Design review of a minibinder against nitrogen regulatory protein P-II

The target is nitrogen regulatory protein P-II, with the sequence: MKLITAVIRPEMLTPVKEALFAVGVTGITITRVSGHGGEREVLEQVRGTGYLIEFHEKVQLSIAVSDEFVDATLDAIVKAARTGEVGDGKIFVQPIERAVRIRTGEEDRAAVTPVAKVKERV

The starting binder has the sequence: SEQRREYEAALRLYEEKRRQAGALARRRAAQGDEAKAEDLRADYRIASGQILYLKANENGELSLEELIFNRRYAERELRRLARD

Modelled complex:
Amino acid sequence: MKLITAVIRPEMLTPVKEALFAVGVTGITITRVSGHGGEREVLEQVRGTGYLIEFHEKVQLSIAVSDEFVDATLDAIVKAARTGEVGDGKIFVQPIERAVRIRTGEEDRAAVTPVAKVKERV
Amino acid sequence: SEQRREYEAALRLYEEKRRQAGALARRRAAQGDEAKAEDLRADYRIASGQILYLKANENGELSLEELIFNRRYAERELRRLARD
């Protein structure tokens, strides 16, 4: 089990969500964040003696998947979100020790595997 | 049934996407274009995940709406690969 955290451009959210739906990833948490990538090409001189480091709005996605879907999920996000320019974002992958689906009590792989989807009550 | 037809169509299109991505990746690698070859290998891996998802749900677990989404998405992906 892996937790995938992706920081992407806000305008890429729709194509990334579509790519994730196409590999069966539907359990996505979305957060608005601010950040910068540590690069200097957006530095501007301020008041003749300083520089402005711009923080850009980004979207953070949190996705839990079973191991067999990790590579497809990473590749889907990268292809959908990439522009080739500075500020495209980053993806982090962390192991999950335990997962529990609150509704069902399903644990670990059963809580995160994108298989045998059951339509949720509205 | 319409649901069965859409499932089979989506699966066939993703299998074709995987086949085309693999063939294109090998061609680009033979030409020395490793950056494009690696990009196409990513398409191959994504298609493998798409096929895995559909096959894990082959007994009617996916709604007609979701199957139509996948068919249309796969068609779009094949059109993109044809431009490569």

All structures and binding outcomes here are computed predictions, and none is a measurement.

The first round is A42R, and the short version is that binding is likely far worse. In the starting design, A42 sits on the binder's second helix and packs against the target's D75. Arginine might seem a natural partner for an aspartate, but the variant cannot be placed on the target with confidence. The position probably has too little room for so long a side chain. The starting design remains the running best.

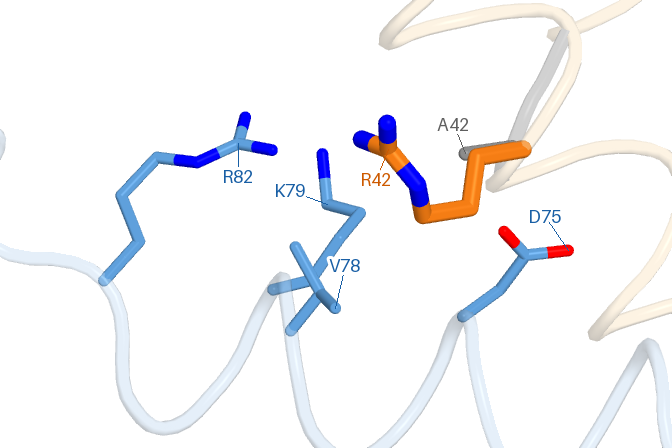
A42R, laid onto the earlier design's pose near the target's D75, V78, K79 and R82, with the old side chain gray, the new one orange and target residues blue. In every panel, a dashed line is a polar contact in that particular model; the discussion ignores those that don't recur across predictions.

After Y14Q+E66A, the predicted affinity for the target is lower, and the pair is dropped. Y14, on the binder's first helix, only grazes the target's A22, and glutamine makes no lasting contact. Position 66, on the third helix, has none before or after. Elsewhere the binder's Q50 and N70 pick up contacts with the target's A22, while its Y53 loses the target's P114. This suggests a small shift in seating that cannot be assigned to either edit.

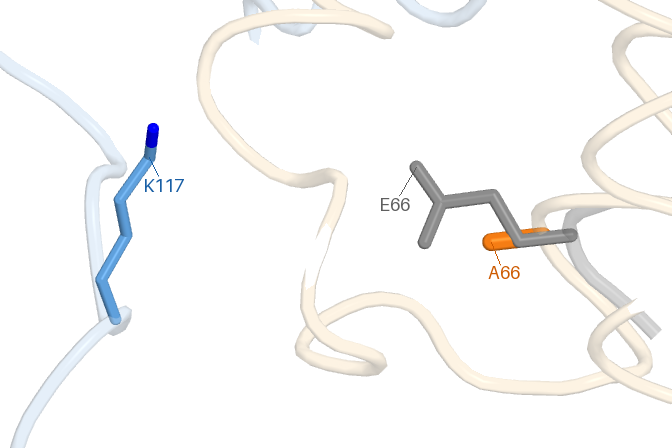
E66A, shown with the target's K117.

The computed result for L52Y is weaker binding. L52, on the second helix, packs against the target's E68 and F69, and tyrosine keeps only F69. The binder's D39 and Q50 gain some packing, but its N57 loses a hydrogen bond to the backbone of the target's A116. The larger ring may fit this spot less well than leucine and nudge the end of the helix away. L52 stays.

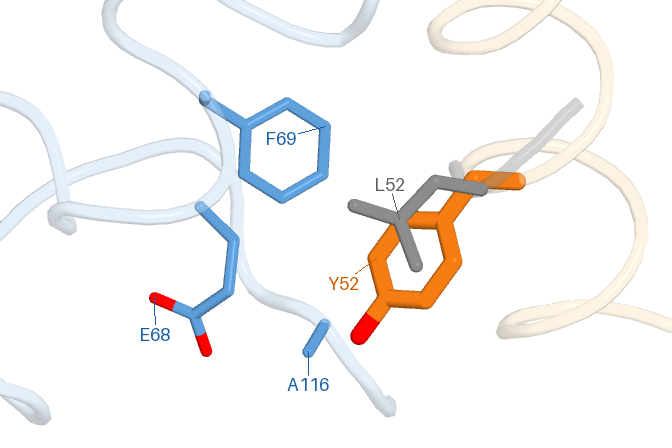
L52Y, shown with the target's E68, F69 and A116.

The I46M+N57S variant, set against the running best, is predicted to be a far weaker binder. Both positions lie on the second helix. I46 packs against the target's D75, A76 and K79, while N57 rests on the target's V115 and hydrogen-bonds to the backbone of A116. Methionine changes the shape of one contact and serine shortens the reach of the other, but no reliable pose emerges to show which matters. Neither edit is kept.

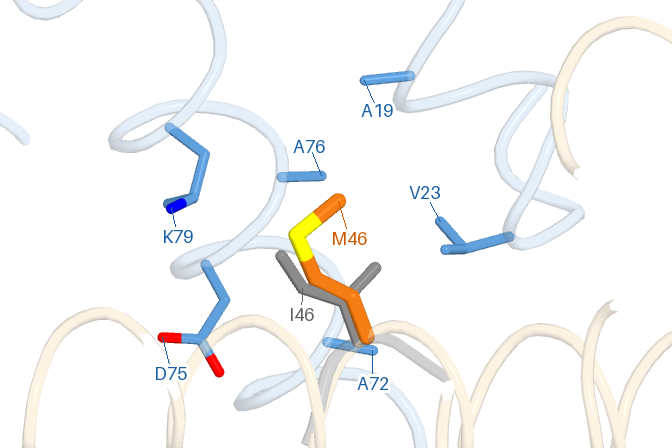
I46M, shown with the target's A19, V23, A72, D75, A76 and K79.

According to the structural model, D39T+Y53R greatly decreases binding. The binder's D39 forms a salt bridge with the target's K79, and Y53, farther along the same helix, covers the target's V23, G24, F69 and P114. Threonine cannot supply the negative charge, and arginine brings a positive one to a largely nonpolar patch. Either change could account for the lack of a settled complex, and both are set aside.

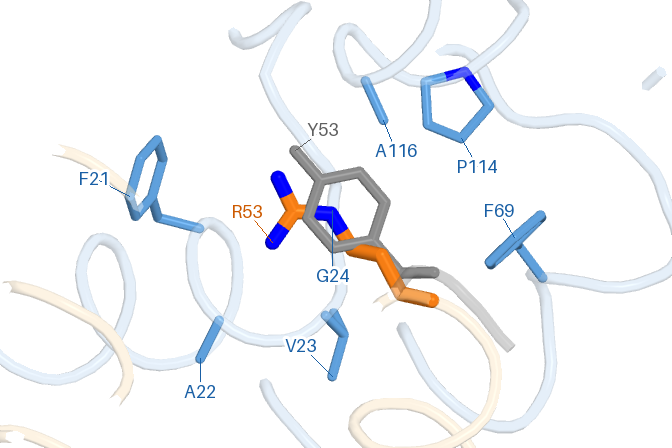
Y53R, shown with the target's F21, A22, V23, G24, F69, P114 and A116.

There is reason to expect that N70Q makes binding stronger. N70, on the binder's third helix, only brushes the target's A22. Glutamine packs against A22 and forms a hydrogen bond to the backbone of the target's F21. Its extra methylene group appears to bring the same amide within reach of the main chain near the end of a target helix, where carbonyl groups are often available. The N70Q design becomes the running best.

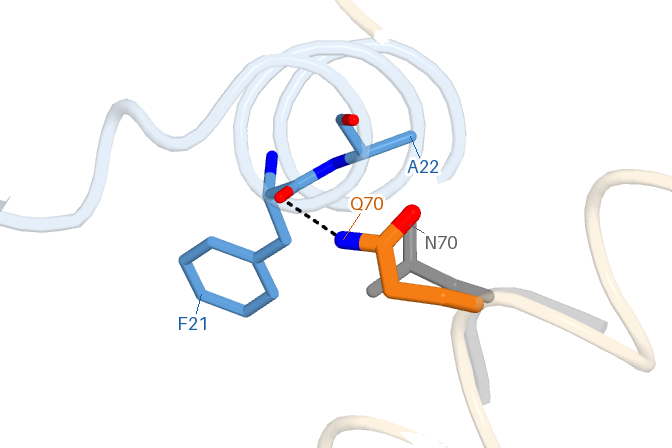
N70Q, shown with the target's F21 and A22.

For A9E+E15R, the short version is likely no change in binding. Both positions are on the binder's first helix, and neither holds a contact with the target before or after, which probably explains why new charges are tolerated there. A contact in the running best between the binder's E61 and the target's A116 disappears at no evident cost. The edits are not carried forward.

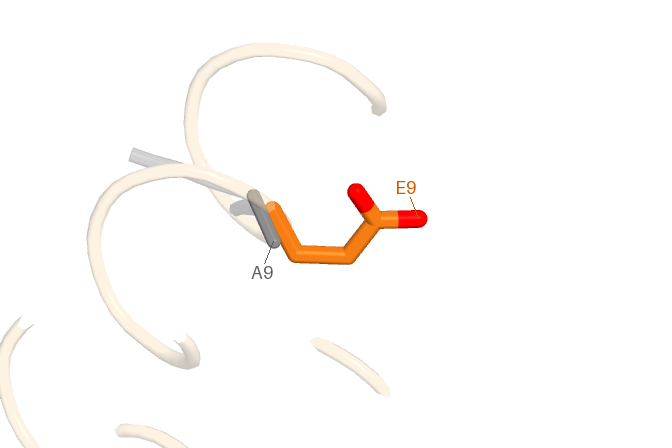
A9E, with no target residue close enough to be drawn.

After R45H, the modelled affinity is much lower. R45, on the second helix, both packs against the target's D75 and forms a salt bridge with it. Histidine retains only a hydrogen bond to D75, and the binder's E61 again leaves the target's A116. A short, mostly neutral ring seems a poor replacement for a long, positively charged side chain opposite this aspartate. R45 stays.

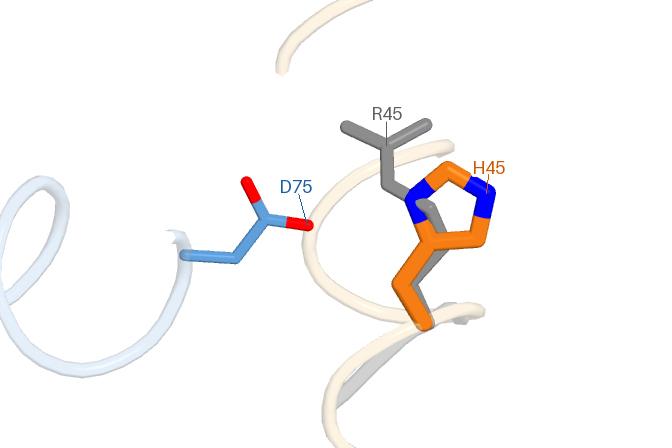
R45H, shown with the target's D75.

For Y53E, the computation gives far weaker binding. In the running best, the binder's Y53 lies across the target's V23, G24 and F69, and with glutamate the binder finds no dependable placement. Losing the ring and putting a charge against nonpolar groups are both plausible causes. The same reading fits the earlier variant containing Y53R, although only this round isolates the position. The tyrosine is retained.

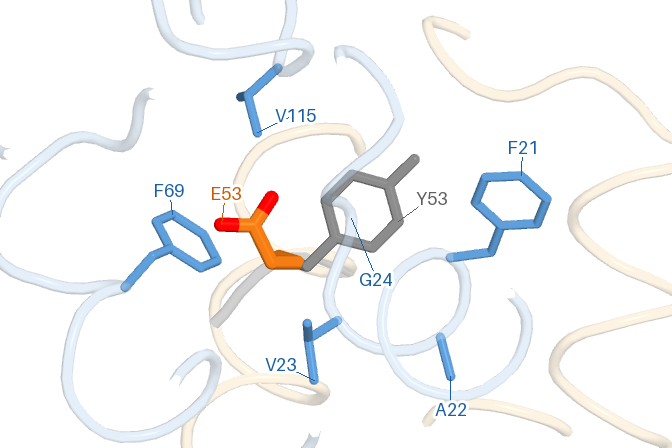
Y53E, laid onto the earlier design's pose near the target's F21, A22, V23, G24, F69 and V115.

Compared with the running best, the D39T+R45V variant is expected to be a much weaker binder. It removes the charges behind two salt bridges from the second helix, D39 to the target's K79 and R45 to the target's D75, and yields no convincing complex. The R45H result suggests that losing the arginine could be enough, so the cost of D39T itself remains unknown. Both edits are dropped.

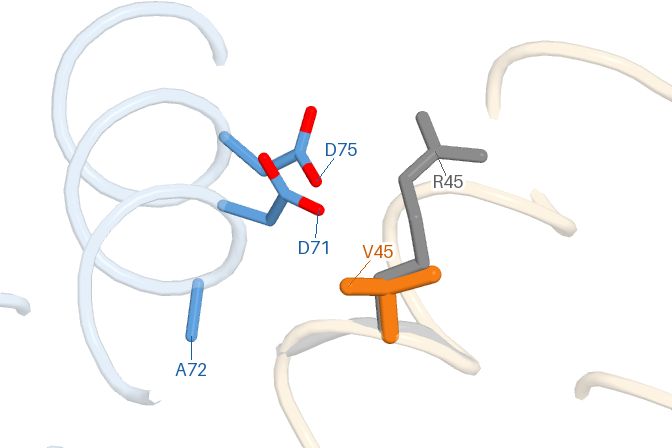
R45V, laid onto the earlier design's pose near the target's D71, A72 and D75.

In the structural model, Y73I decreases binding. Y73, on the binder's third helix, packs against the target's E18 and A22, whereas isoleucine reaches only E18. Nonpolar character alone is apparently not enough, and the length and flat face of the ring may be what lets it span successive turns of the target's helix. The running best is unchanged.

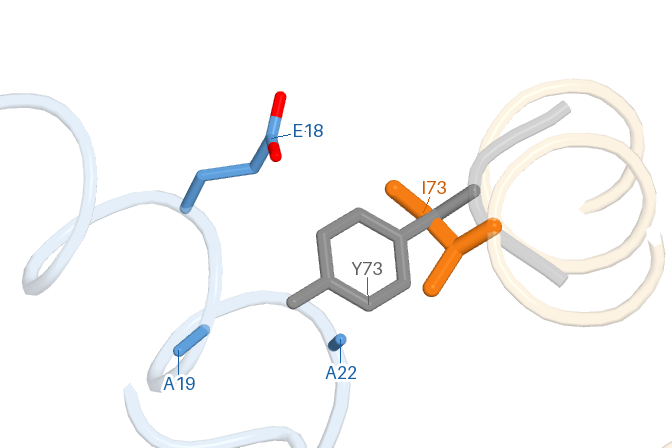
Y73I, shown with the target's E18, A19 and A22.

I46M, now made alone, can be expected to make binding much weaker. In the running best, the binder's I46 packs against the target's D75 and A76. Methionine keeps both and adds K79, while the binder's E61 loses the target's A116, a loss that was harmless with A9E+E15R. The contacts therefore do not explain the drop. Compact, branched isoleucine may simply fit better than a flexible chain, and this edit could account for the earlier I46M+N57S result. I46 stays.

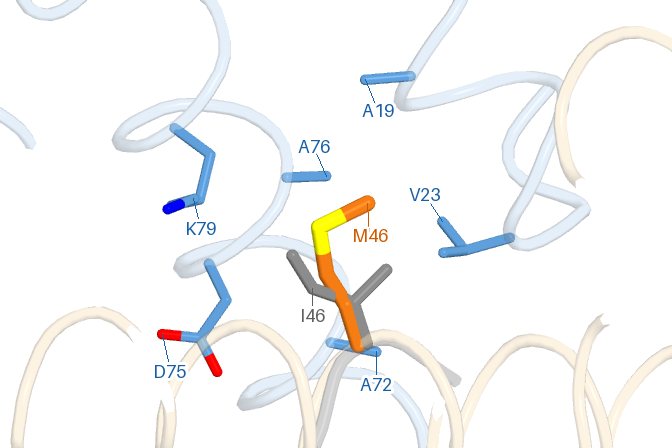
I46M, shown with the target's A19, V23, A72, D75, A76 and K79.

The short version for E66Y is that binding probably stays about the same. E66, on the third helix, only skims the target's F21 in the running best. Tyrosine packs against F21 and hydrogen-bonds to its backbone, but the binder's Q70 loses its own bond to that backbone, and E61 loses the target's A116. The new contact seems to replace an existing one, with no net gain. The edit is not adopted.

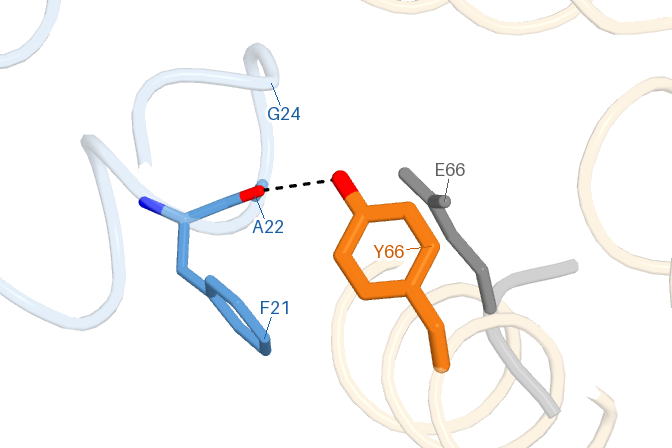
E66Y, shown with the target's F21, A22 and G24.

After Y73N, the affinity is predicted to be lower. Where the binder's tyrosine packs against the target's E18 and A22, asparagine makes only glancing contact with A22. Its neighbors suffer too: the binder's F69 stops packing against the target's E18, and R76 loses its salt bridge to the same residue. Together with Y73I, this suggests that a large ring helps seat this stretch of the third helix. Y73 is kept.

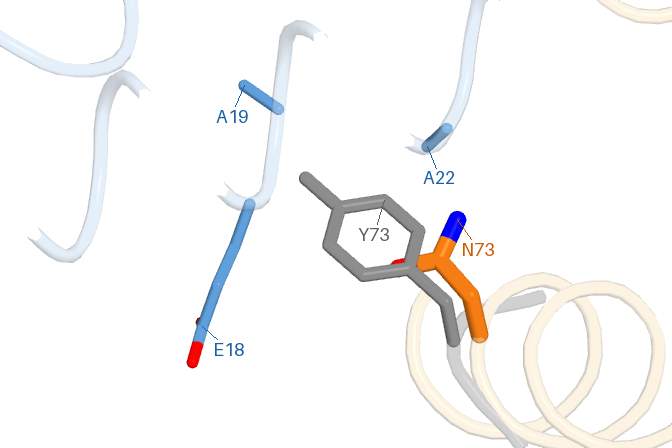
Y73N, shown with the target's E18, A19 and A22.

The calculation for A56V points to weaker binding. A56, toward the end of the binder's second helix, packs against the target's V115. Valine gives up that contact and only grazes the target's P114. Its branched side chain may be too bulky to sit against this loop, and valine is also less favorable in a helix than alanine. The edit is dropped.

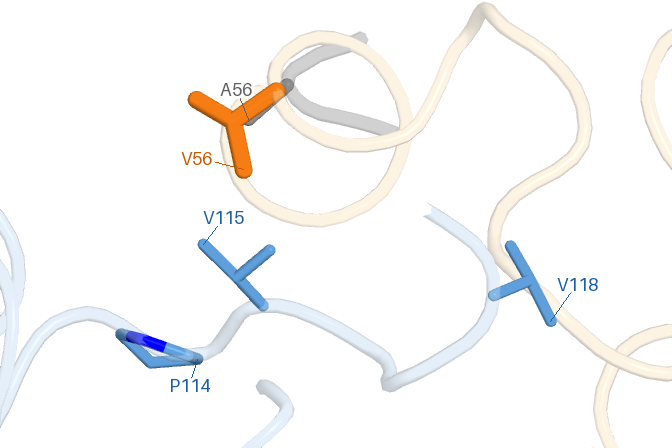
A56V, shown with the target's P114, V115 and V118.

Set against the running best, R45Y+I46N is a far weaker binder in the prediction, with no trustworthy pose. Tyrosine cannot reproduce the salt bridge from the binder's R45 to the target's D75, and asparagine puts a polar amide where I46 packs against the target's D75 and A76. Their shares cannot be separated, though both positions have already proved sensitive to single edits. Neither change is kept.

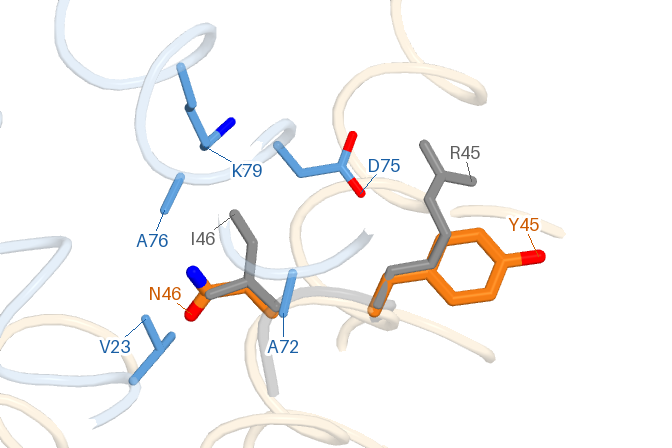
R45Y+I46N, laid onto the earlier design's pose near the target's V23, A72, D75, A76 and K79.

According to the model, Y14R sharply decreases binding and leaves the binder's position on the target unresolved. The binder's Y14 makes only marginal contact with the target's A22, so the contacts do not account for an effect this large. The ring may instead support the packing of the binder's own helices, which would also fit the predicted decline with Y14Q+E66A. Y14 stays.

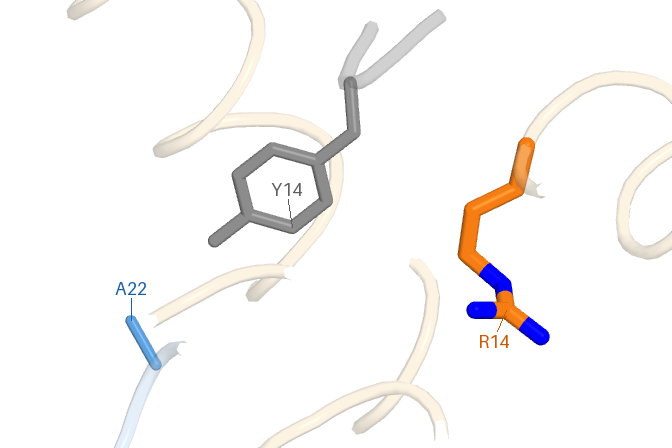
Y14R, laid onto the earlier design's pose near the target's A22.

There are grounds to expect that Q20R+G49A makes binding stronger. Position 20, on the binder's first helix, has no lasting target contact with either side chain. G49, on the second helix, lies just at the edge of contact with the target's V23, F69 and A72, and alanine packs against that F69. The added methyl group may fill a small gap and steady the helix, though no variant separates it from Q20R. The binder's L52 loses the target's E68 and its E61 loses A116, yet the pair is carried forward as the running best.

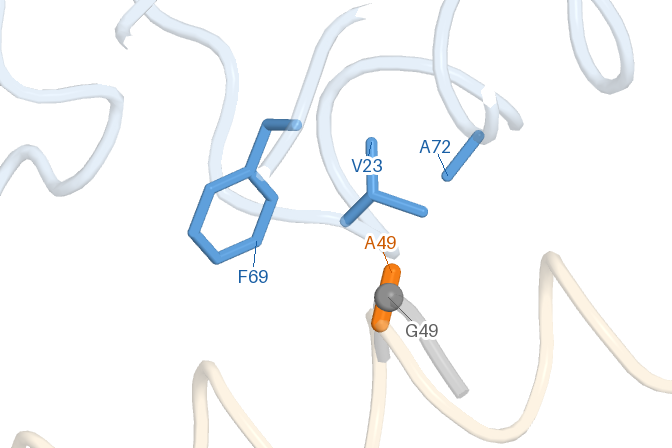
G49A, shown with the target's V23, F69 and A72.

For R26E+E66Q, in short, there is likely no change in binding. Neither position 26 on the binder's first helix nor position 66 on its third holds a target contact before or after, which fits their tolerance of altered charge. The binder's A42 gains packing against the target's K79 without evident benefit. The running best stands.

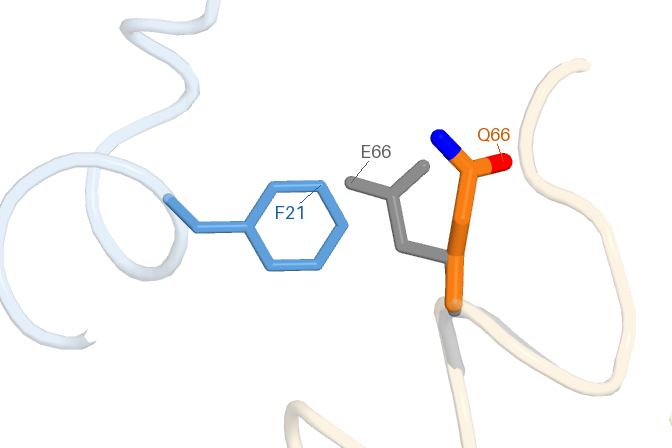
E66Q, shown with the target's F21.

The best design overall carries Q20R+G49A+N70Q. It is predicted to bind far better than the starting design, and its interface is modelled with confidence.

Its sequence is: SEQRREYEAALRLYEEKRRRAGALARRRAAQGDEAKAEDLRADYRIASAQILYLKANENGELSLEELIFQRRYAERELRRLARD

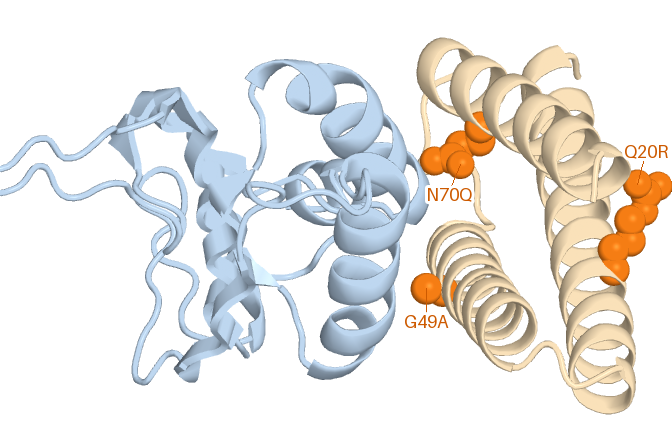
The whole final complex, with the target pale blue, the binder pale orange and the side chains that differ from the start as orange spheres.

The predictions favor a binder whose second helix matches both charge and shape around the target's D75, A76 and K79. That means arginine at binder position 45, isoleucine at 46 and a small residue such as alanine at 42. The binder's D39 and D43 form salt bridges with the target's K79, although neither is tested alone. Over the target's nonpolar V23, G24 and F69, the favored binder residues are tyrosine at 53, leucine at 52 and probably alanine at 49, with Q50 also packing against V23.

On the binder's third helix, the predictions favor glutamine at 70, which in the final model hydrogen-bonds to the backbone of the target's F21 and A22, and tyrosine at 73, which covers the target's E18, A19 and A22. The binder's F69 packs on the same target helix and its R76 pairs with E18, but neither is varied. Also untested is the binder's R80, which sits close to the like charge of the target's K79.

The predictions argue against added bulk at binder positions 42, 52 and 56, a charge at 53, smaller side chains at 73, and replacing R45, I46 or the seemingly peripheral Y14. Binder positions 9, 15, 26 and 66 tolerate some changes without gain. What the models favor is a small extension that reaches a nearby backbone or nonpolar surface while leaving the central packing and salt bridges in place.